The target is dihydroneopterin aldolase from Paraburkholderia.

Target sequence: MNVIDKNVLERPHLAASEMDVIFIEGFEGDTVIGIDPDELTTPQPVRIDLWAGVPHSHACDTDRIFDTIDYSKVHTALESLLATHKLQLLEALAETIAQMLLVDFGAHWVRVSLAKPRKFANVKAVGVTIERTVRWP

Starting minibinder sequence: DEREEMERILEGFQRVHKEHKDKNGAESPEVKAFRAAFAALQAAETDEEIKAQYEKMREVIEKYSQ

The two are predicted to dock like this:
Amino acid sequence: MNVIDKNVLERPHLAASEMDVIFIEGFEGDTVIGIDPDELTTPQPVRIDLWAGVPHSHACDTDRIFDTIDYSKVHTALESLLATHKLQLLEALAETIAQMLLVDFGAHWVRVSLAKPRKFANVKAVGVTIERTVRWP
Amino acid sequence: DEREEMERILEGFQRVHKEHKDKNGAESPEVKAFRAAFAALQAAETDEEIKAQYEKMREVIEKYSQ
């Protein structure tokens, strides 16, 4: 029996019933990130997984690119961000990605997972996962 | 209803913000004003504060849509 990794396939139940969710899984890039001495100047691989939700009726009512999130532009923005950011903490980079999706791409909900694969020889990955939503009363 | 009005404000806010970012760049005064208004929304704690921040977002949209 094939057991699919629960962390890769999980979606918030609210997003499934109230939002349409786009995602990018397995984005890989190199960036300078971290505060350990060997991380301060040398690019290292990072993995990004992200999910971004818009209200269900948003895109269905208009069938226009403005009413949904364009994954090609998100991909380009991620490449640019990894190349140009001045952040040190993985958590800060994840927060920056989350705010980009909410403000620049029109998401109402996001989950961002950001990992350093093989930071330690005996560990598959270390990282952070954050969730953010636009505030509502 | 009131939620639909706030959704319209958010959508307009995000669209006009992106237009200014694409035209004027991330460091422009316009984009900084949009980001400050969004940060204030995310920092709001009570329903009254959240509603007030949506009204401020409408004002920012109006200011930078001319």

All the structures and outcomes here are computed predictions, and none has been measured in the lab.

## Design 1: H17N and A44S

The binder's H17 rests against target V103 and hydrogen-bonds to target D104, while A44 bonds through its backbone to target R135. Will the target be bound less tightly after H17N and A44S?

Yes, far less tightly, the prediction says. No reliable bound structure emerges. The shorter asparagine may fail to cover what histidine reaches, though the two replacements cannot be judged separately. The starting design remains the parent sequence.

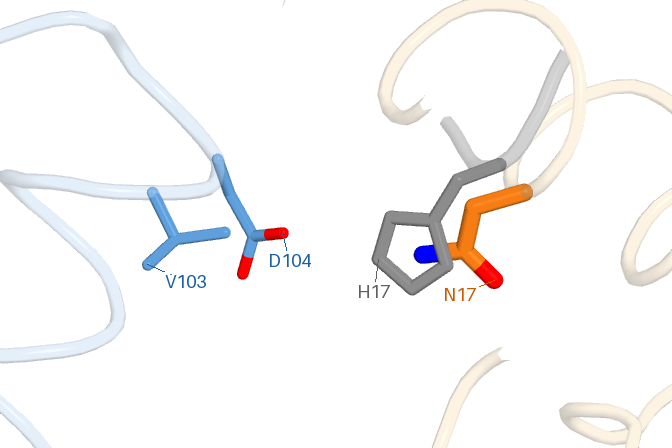
H17N beside target V103 and D104, with the old side chain gray, the new one orange and target residues blue. Only one of the repeated predictions is pictured each time, with dashes for its possible hydrogen bonds; a bond that most other predictions lack is treated as absent in the text.

## Design 2: E7I, E11M and Y54W

On the binder, E7 and Y54 lean on target W136, Y54 also hydrogen-bonds to the backbone of target R135, and E11 touches target H58. What effect do E7I, E11M and Y54W have?

A very unfavourable one: predicted binding suffers badly, and the binder's position becomes uncertain. Tryptophan is bulkier than tyrosine and lacks its hydroxyl, which could be part of the reason.

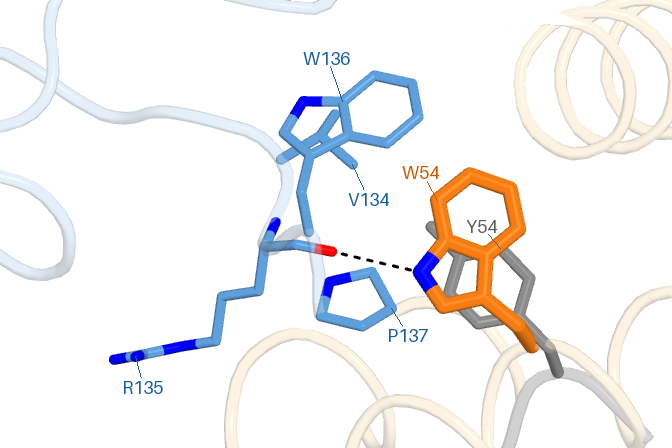
Y54W next to target V134, R135, W136 and P137.

## Design 3: L10Y, R35A and K51H

The binder's L10 nestles among target H108, V134 and W136, R35 forms a salt bridge with target D104, and K51 touches target P137. Are L10Y, R35A and K51H a gain or a loss?

Seemingly a large loss in computed binding. There is no dependable complex to inspect, but tyrosine may fit poorly in leucine's place, and alanine cannot form the salt bridge.

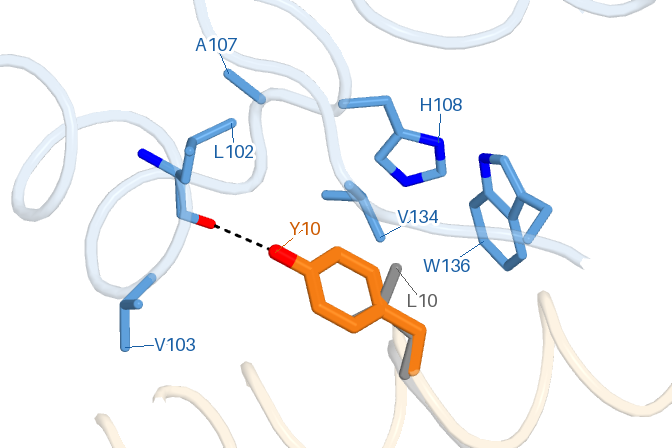
L10Y among target residues including H108, V134 and W136.

## Design 4: Q14Y, E19Q and T46S

Q14, in the binder's first helix, hydrogen-bonds to the backbone of target L102 and lies against target G106. The binder's E19 and T46 make no lasting contact. Does binding go down after Q14Y, E19Q and T46S?

No, it is predicted to go up. Y14 keeps glutamine's contacts, adds a hydrogen bond to the backbone of target A107 and meets target H108. Binder Q19 and S46 remain uninvolved, while H17 loses its bond to target D104. Tyrosine is the likeliest contributor, pairing a broad ring with a hydroxyl suited to exposed backbone, but it is not tested alone. All three replacements enter the parent sequence.

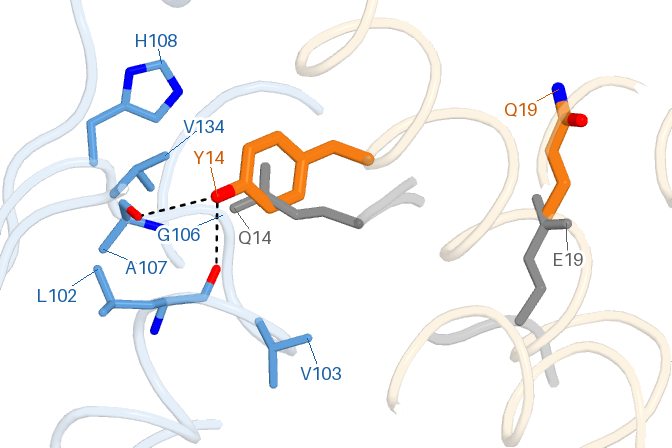
Q14Y and E19Q, with target residues including L102, G106, A107 and H108.

## Design 5: L10F, D47R and Y54A

The binder's L10 and Y54 both press on target W136, with Y54 also bonding to the backbone of target R135, and D47 touches target P137. Do L10F, D47R and Y54A make the binder less sticky?

Yes, it is expected to be much less sticky, and it finds no convincing placement. Alanine removes both the ring and the hydroxyl at position 54, a plausible cost, and phenylalanine may be the wrong shape for position 10.

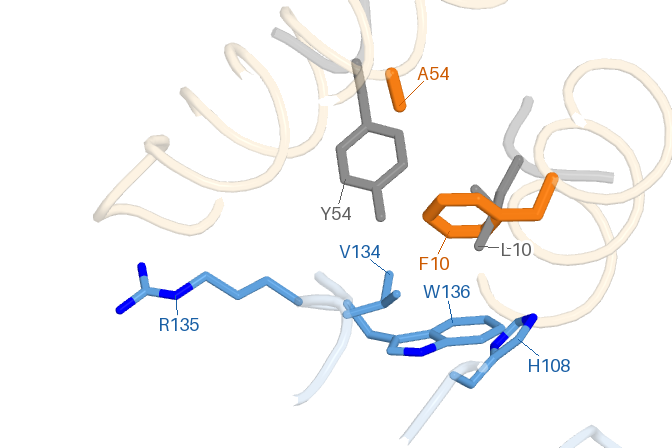
L10F and Y54A beside target H108, V134, R135 and W136.

## Design 6: F13I, R35K and A44Q

In the parent sequence, F13 grazes target V103, R35 pairs with target D104, and the backbone of A44 bonds to target R135. Is it true that F13I, R35K and A44Q leave binding unaffected?

No, modelled binding drops sharply. The binder shifts: I13 has no stable contact, K35 only brushes target V103 and D104, and binder K21 loses its own salt bridge to that aspartate. Q44 keeps the backbone bond. Positive charge alone may be insufficient at position 35, where arginine offers a longer reach and a broader tip.

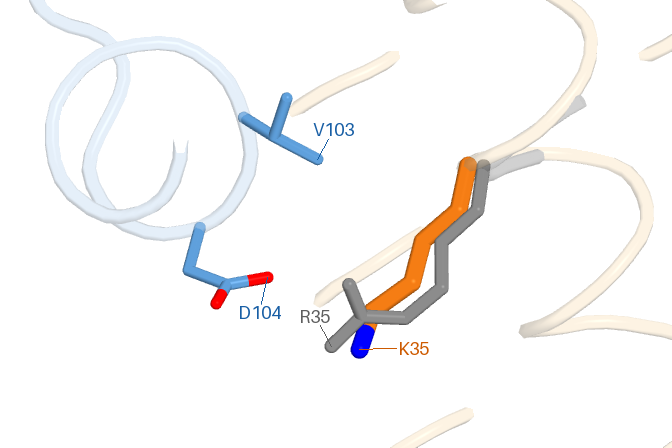
R35K near target V103 and D104, with the old binder laid onto the new pose.

## Design 7: R3Y, Q42F and D47Q

The binder's Q42 hydrogen-bonds to the backbone of target T133 and R135 and lies against V134 between them. Its R3 touches target W136, and D47 touches target P137. Will the target be held less tightly after R3Y, Q42F and D47Q?

Yes, the predicted hold is far weaker, with no trustworthy arrangement of the two proteins. Phenylalanine cannot reproduce the hydrogen bonds of glutamine's amide, which probably contributes.

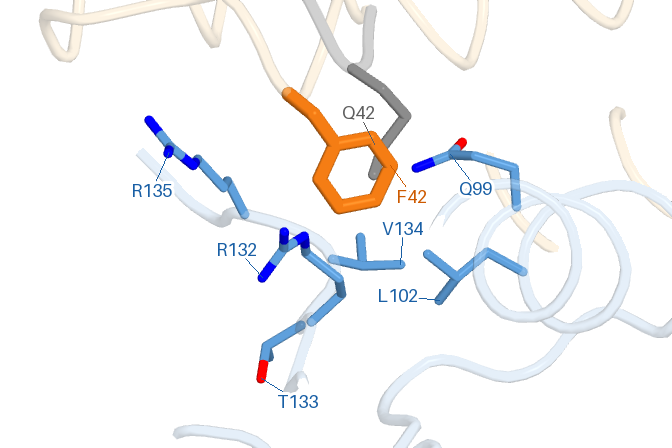
Q42F with target residues including T133, V134 and R135.

## Design 8: R35Q, L41M and E45Q

In the binder's second helix, R35 bridges to target D104 and L41 lies against target R135. E45, in the following loop, has no regular partner. How do R35Q, L41M and E45Q affect binding?

Unfavourably: computed binding suffers, though it does not collapse. M41 keeps leucine's contact and Q45 stays free, but Q35 merely skims target V103, and binder F38 loses touch with target V134. The missing salt bridge is a likely cause.

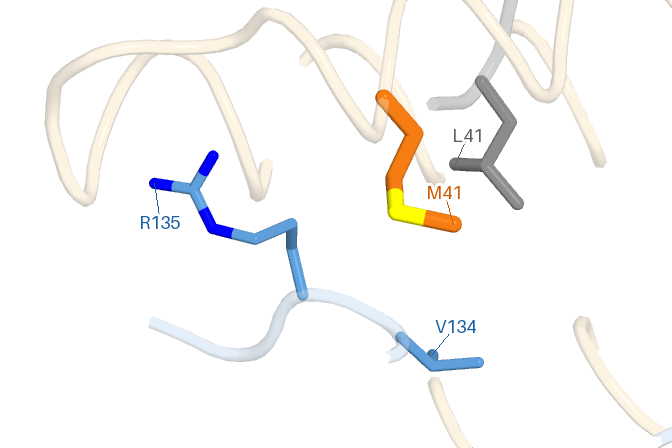
L41M alongside target V134 and R135.

## Design 9: E7L, H17F and F38Y

The binder's E7 touches target W136, H17 now rests on target V103 and bonds to its backbone, and F38 covers target L102, V103 and V134. Do E7L, H17F and F38Y add up to a gain or a loss?

Apparently a heavy loss in predicted binding, leaving the new contacts unknown. F17 gives up side-chain hydrogen bonding, while Y38 brings a hydroxyl to a greasy patch. Either could hurt.

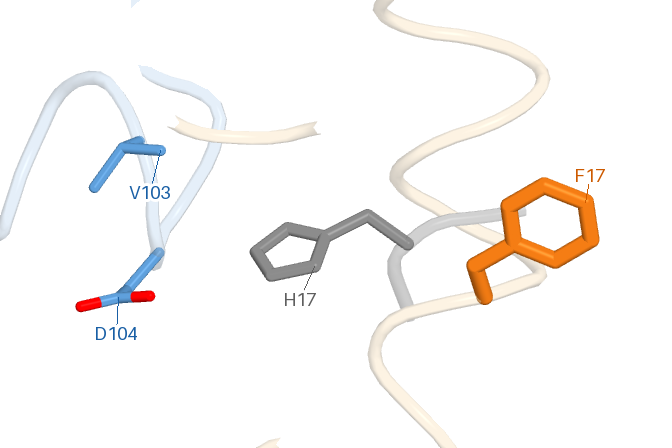
H17F near target V103 and D104, with the variant laid onto the earlier design's pose.

## Design 10: E7D, A44S and I50K

I50, in the binder's third helix, lies along target R135, W136 and P137. Binder E7 touches the same tryptophan, and the backbone of A44 bonds to the same arginine. Does binding fall with E7D, A44S and I50K?

Yes, it falls a long way in the prediction, and no clear binding mode remains. A charged lysine may be unwelcome so close to target R135, and aspartate may be too short at binder position 7.

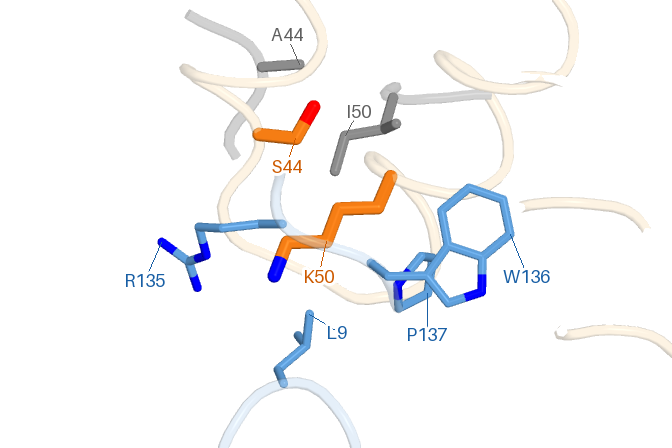
I50K and A44S with target L9, R135, W136 and P137.

## Design 11: L10M, R35N and Y54F

Binder L10 contacts target H108, V134 and W136, and R35 pairs with target D104. Y54 touches target W136 and bonds to the backbone of target R135. Does the binder become less sticky with L10M, R35N and Y54F?

Yes, much less sticky, as modelled. M10 loses target H108 but keeps its other neighbours, N35 only grazes target V103, and F54 retains the tryptophan contact without the hydrogen bond. Each replacement gives up something, and these losses probably accumulate.

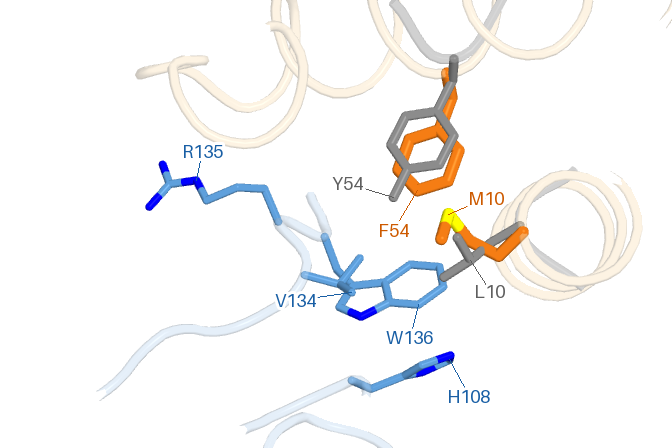
L10M and Y54F beside target H108, V134, R135 and W136.

## Design 12: G12A, A44S and I50T

The binder's G12 has no persistent contact, A44 bonds through its backbone to target R135, and I50 lines target R135, W136 and P137. Would G12A, A44S and I50T leave binding unchanged?

No, predicted binding rises. S44 and T50 keep the earlier contacts and A12 adds none, so the contacts do not explain the gain. Alanine may steady the first helix, since it favours helices more than glycine does. The result also suggests that A44S was not the main trouble in designs 1 and 10. All three replacements join the parent sequence.

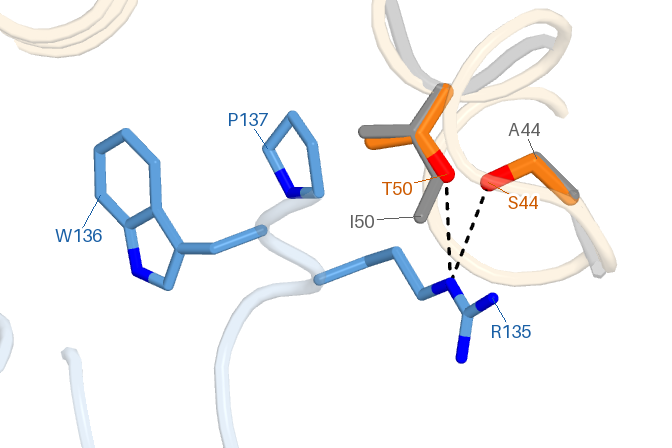
I50T and A44S by target R135, W136 and P137, with the old binder laid onto the new pose.

## Design 13: H20N and K21Q

On the binder's first helix, H20 makes no lasting contact, while K21 forms a salt bridge with target D104. Will the target be bound less tightly after H20N and K21Q?

No, it is predicted to be bound more tightly. N20 remains without a partner, Q21 hydrogen-bonds to the backbone of target D104, and binder H17 regains its bond to that residue. With binder R35 already supplying a positive charge, a neutral amide may suit this spot better than lysine, although N20 could also contribute. Both replacements carry into the parent sequence.

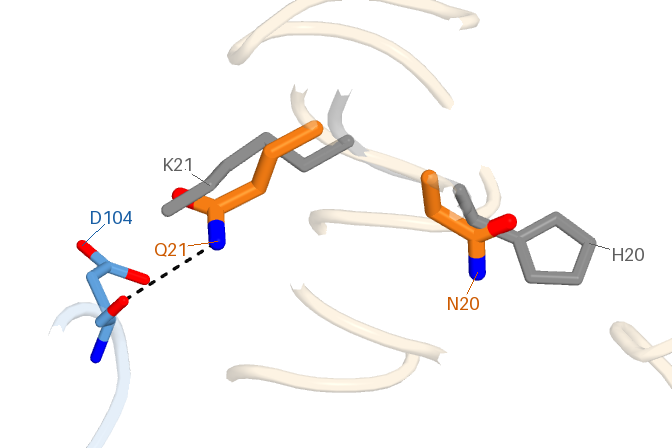
K21Q and H20N with target D104.

## Design 14: R3E, L10K and R35F

The binder's R3 touches target W136, L10 sits among target H108, V134 and W136, and R35 rests on target V103 while pairing with target D104. What do R3E, L10K and R35F do to binding?

They are strongly unfavourable in the prediction, which yields no credible complex. Lysine puts a charge in a largely nonpolar site and phenylalanine cannot form a salt bridge, so both are plausible causes.

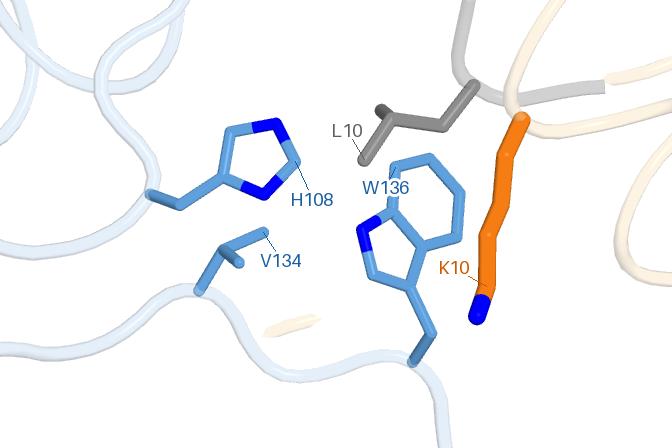
L10K among target H108, V134 and W136.

## Design 15: L10W, Q21N and L41F

Binder L10 fills the space by target H108, V134 and W136, Q21 bonds to the backbone of target D104, and L41 leans on target R135. Is the design with L10W, Q21N and L41F a gain or a loss?

It looks like a large loss in expected binding, and the binder cannot be placed with confidence. The rings may be too bulky for sites that accommodate leucine, while asparagine may fall short of the target backbone.

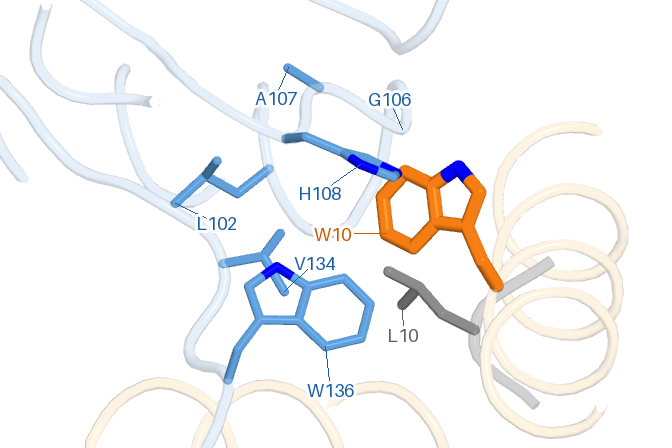
L10W near target residues including H108, V134 and W136, with the variant laid onto the earlier design's pose.

## Design 16: F13M, F38H and T50K

The binder's F13 now rests on target V103, F38 covers target L102, V103 and V134, and T50 lines target R135, W136 and P137. Does binding go down after F13M, F38H and T50K?

Yes, computed binding goes down steeply. The binder moves, leaving M13 against target I4 and H38 against only target V103. K50 touches target W136 and bonds to the backbone of target P137.

Binder E7 and E11 pick up contacts along target V134 to W136, but M6 loses target P137, L10 loses target H108, and Y14 loses its bond to target L102. Removing both phenylalanines may loosen the hydrophobic packing that positions the binder.

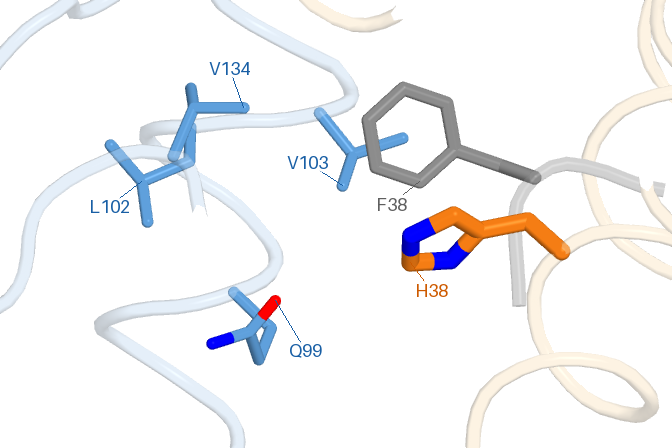
F38H with target Q99, L102, V103 and V134.

## Design 17: F38Y and L41F

The binder's F38 sits on target L102, V103 and V134, and L41, one helical turn along, meets target R135. Do F38Y and L41F make the binder less sticky?

Yes, far less sticky by prediction, with no well-defined bound position. As in designs 9 and 16, a polar group at position 38 may suit the hydrophobic patch poorly, though crowding by F41 is also possible.

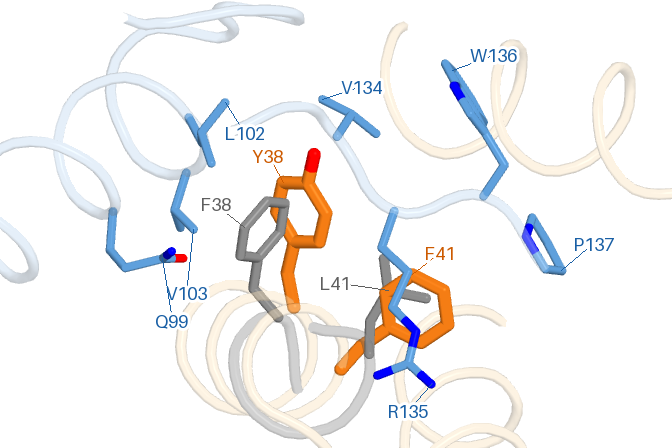
F38Y and L41F with target residues including L102, V103, V134 and R135.

## What the target wants

The best overall is design 13, predicted to bind far better than the start, with a confidently modelled interface. It carries G12A, Q14Y, E19Q, H20N, K21Q, A44S, T46S and I50T.

Final sequence: DEREEMERILEAFYRVHKQNQDKNGAESPEVKAFRAAFAALQASESDEETKAQYEKMREVIEKYSQ

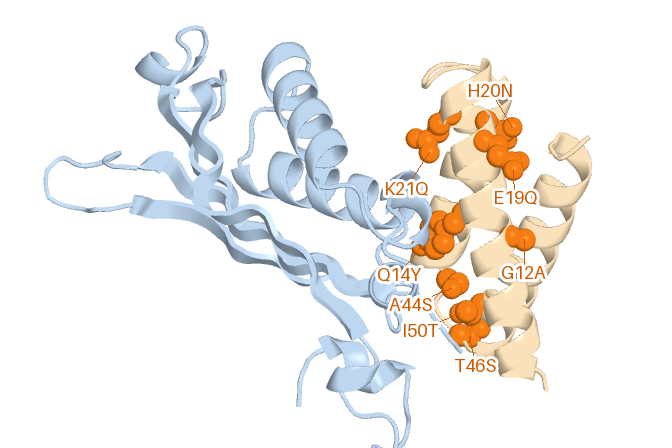
The whole final complex, with the target pale blue, the binder pale orange and side chains that differ from the start as orange spheres.

The predictions favour a snug hydrophobic centre: leucine at binder position 10 against target H108, V134 and W136, and phenylalanine at 38 over target L102, V103 and V134, with binder F13 assisting at V103.

Around that centre, they favour side chains that hydrogen-bond to exposed target backbone, namely tyrosines at binder positions 14 and 54 and glutamines at 21 and 42. Target D104 appears best served by the binder's R35 and H17. Binder position 44 bonds through its backbone and accepts alanine or serine, while position 50 accepts isoleucine or threonine.

Because replacements always come in groups, lessons about single positions are inferences. With that caution, the predictions argue against rings or lysine at binder position 10, polar rings at 38, lysine at 50, giving up arginine at 35, and removing the hydrogen-bonding groups at 42 and 54.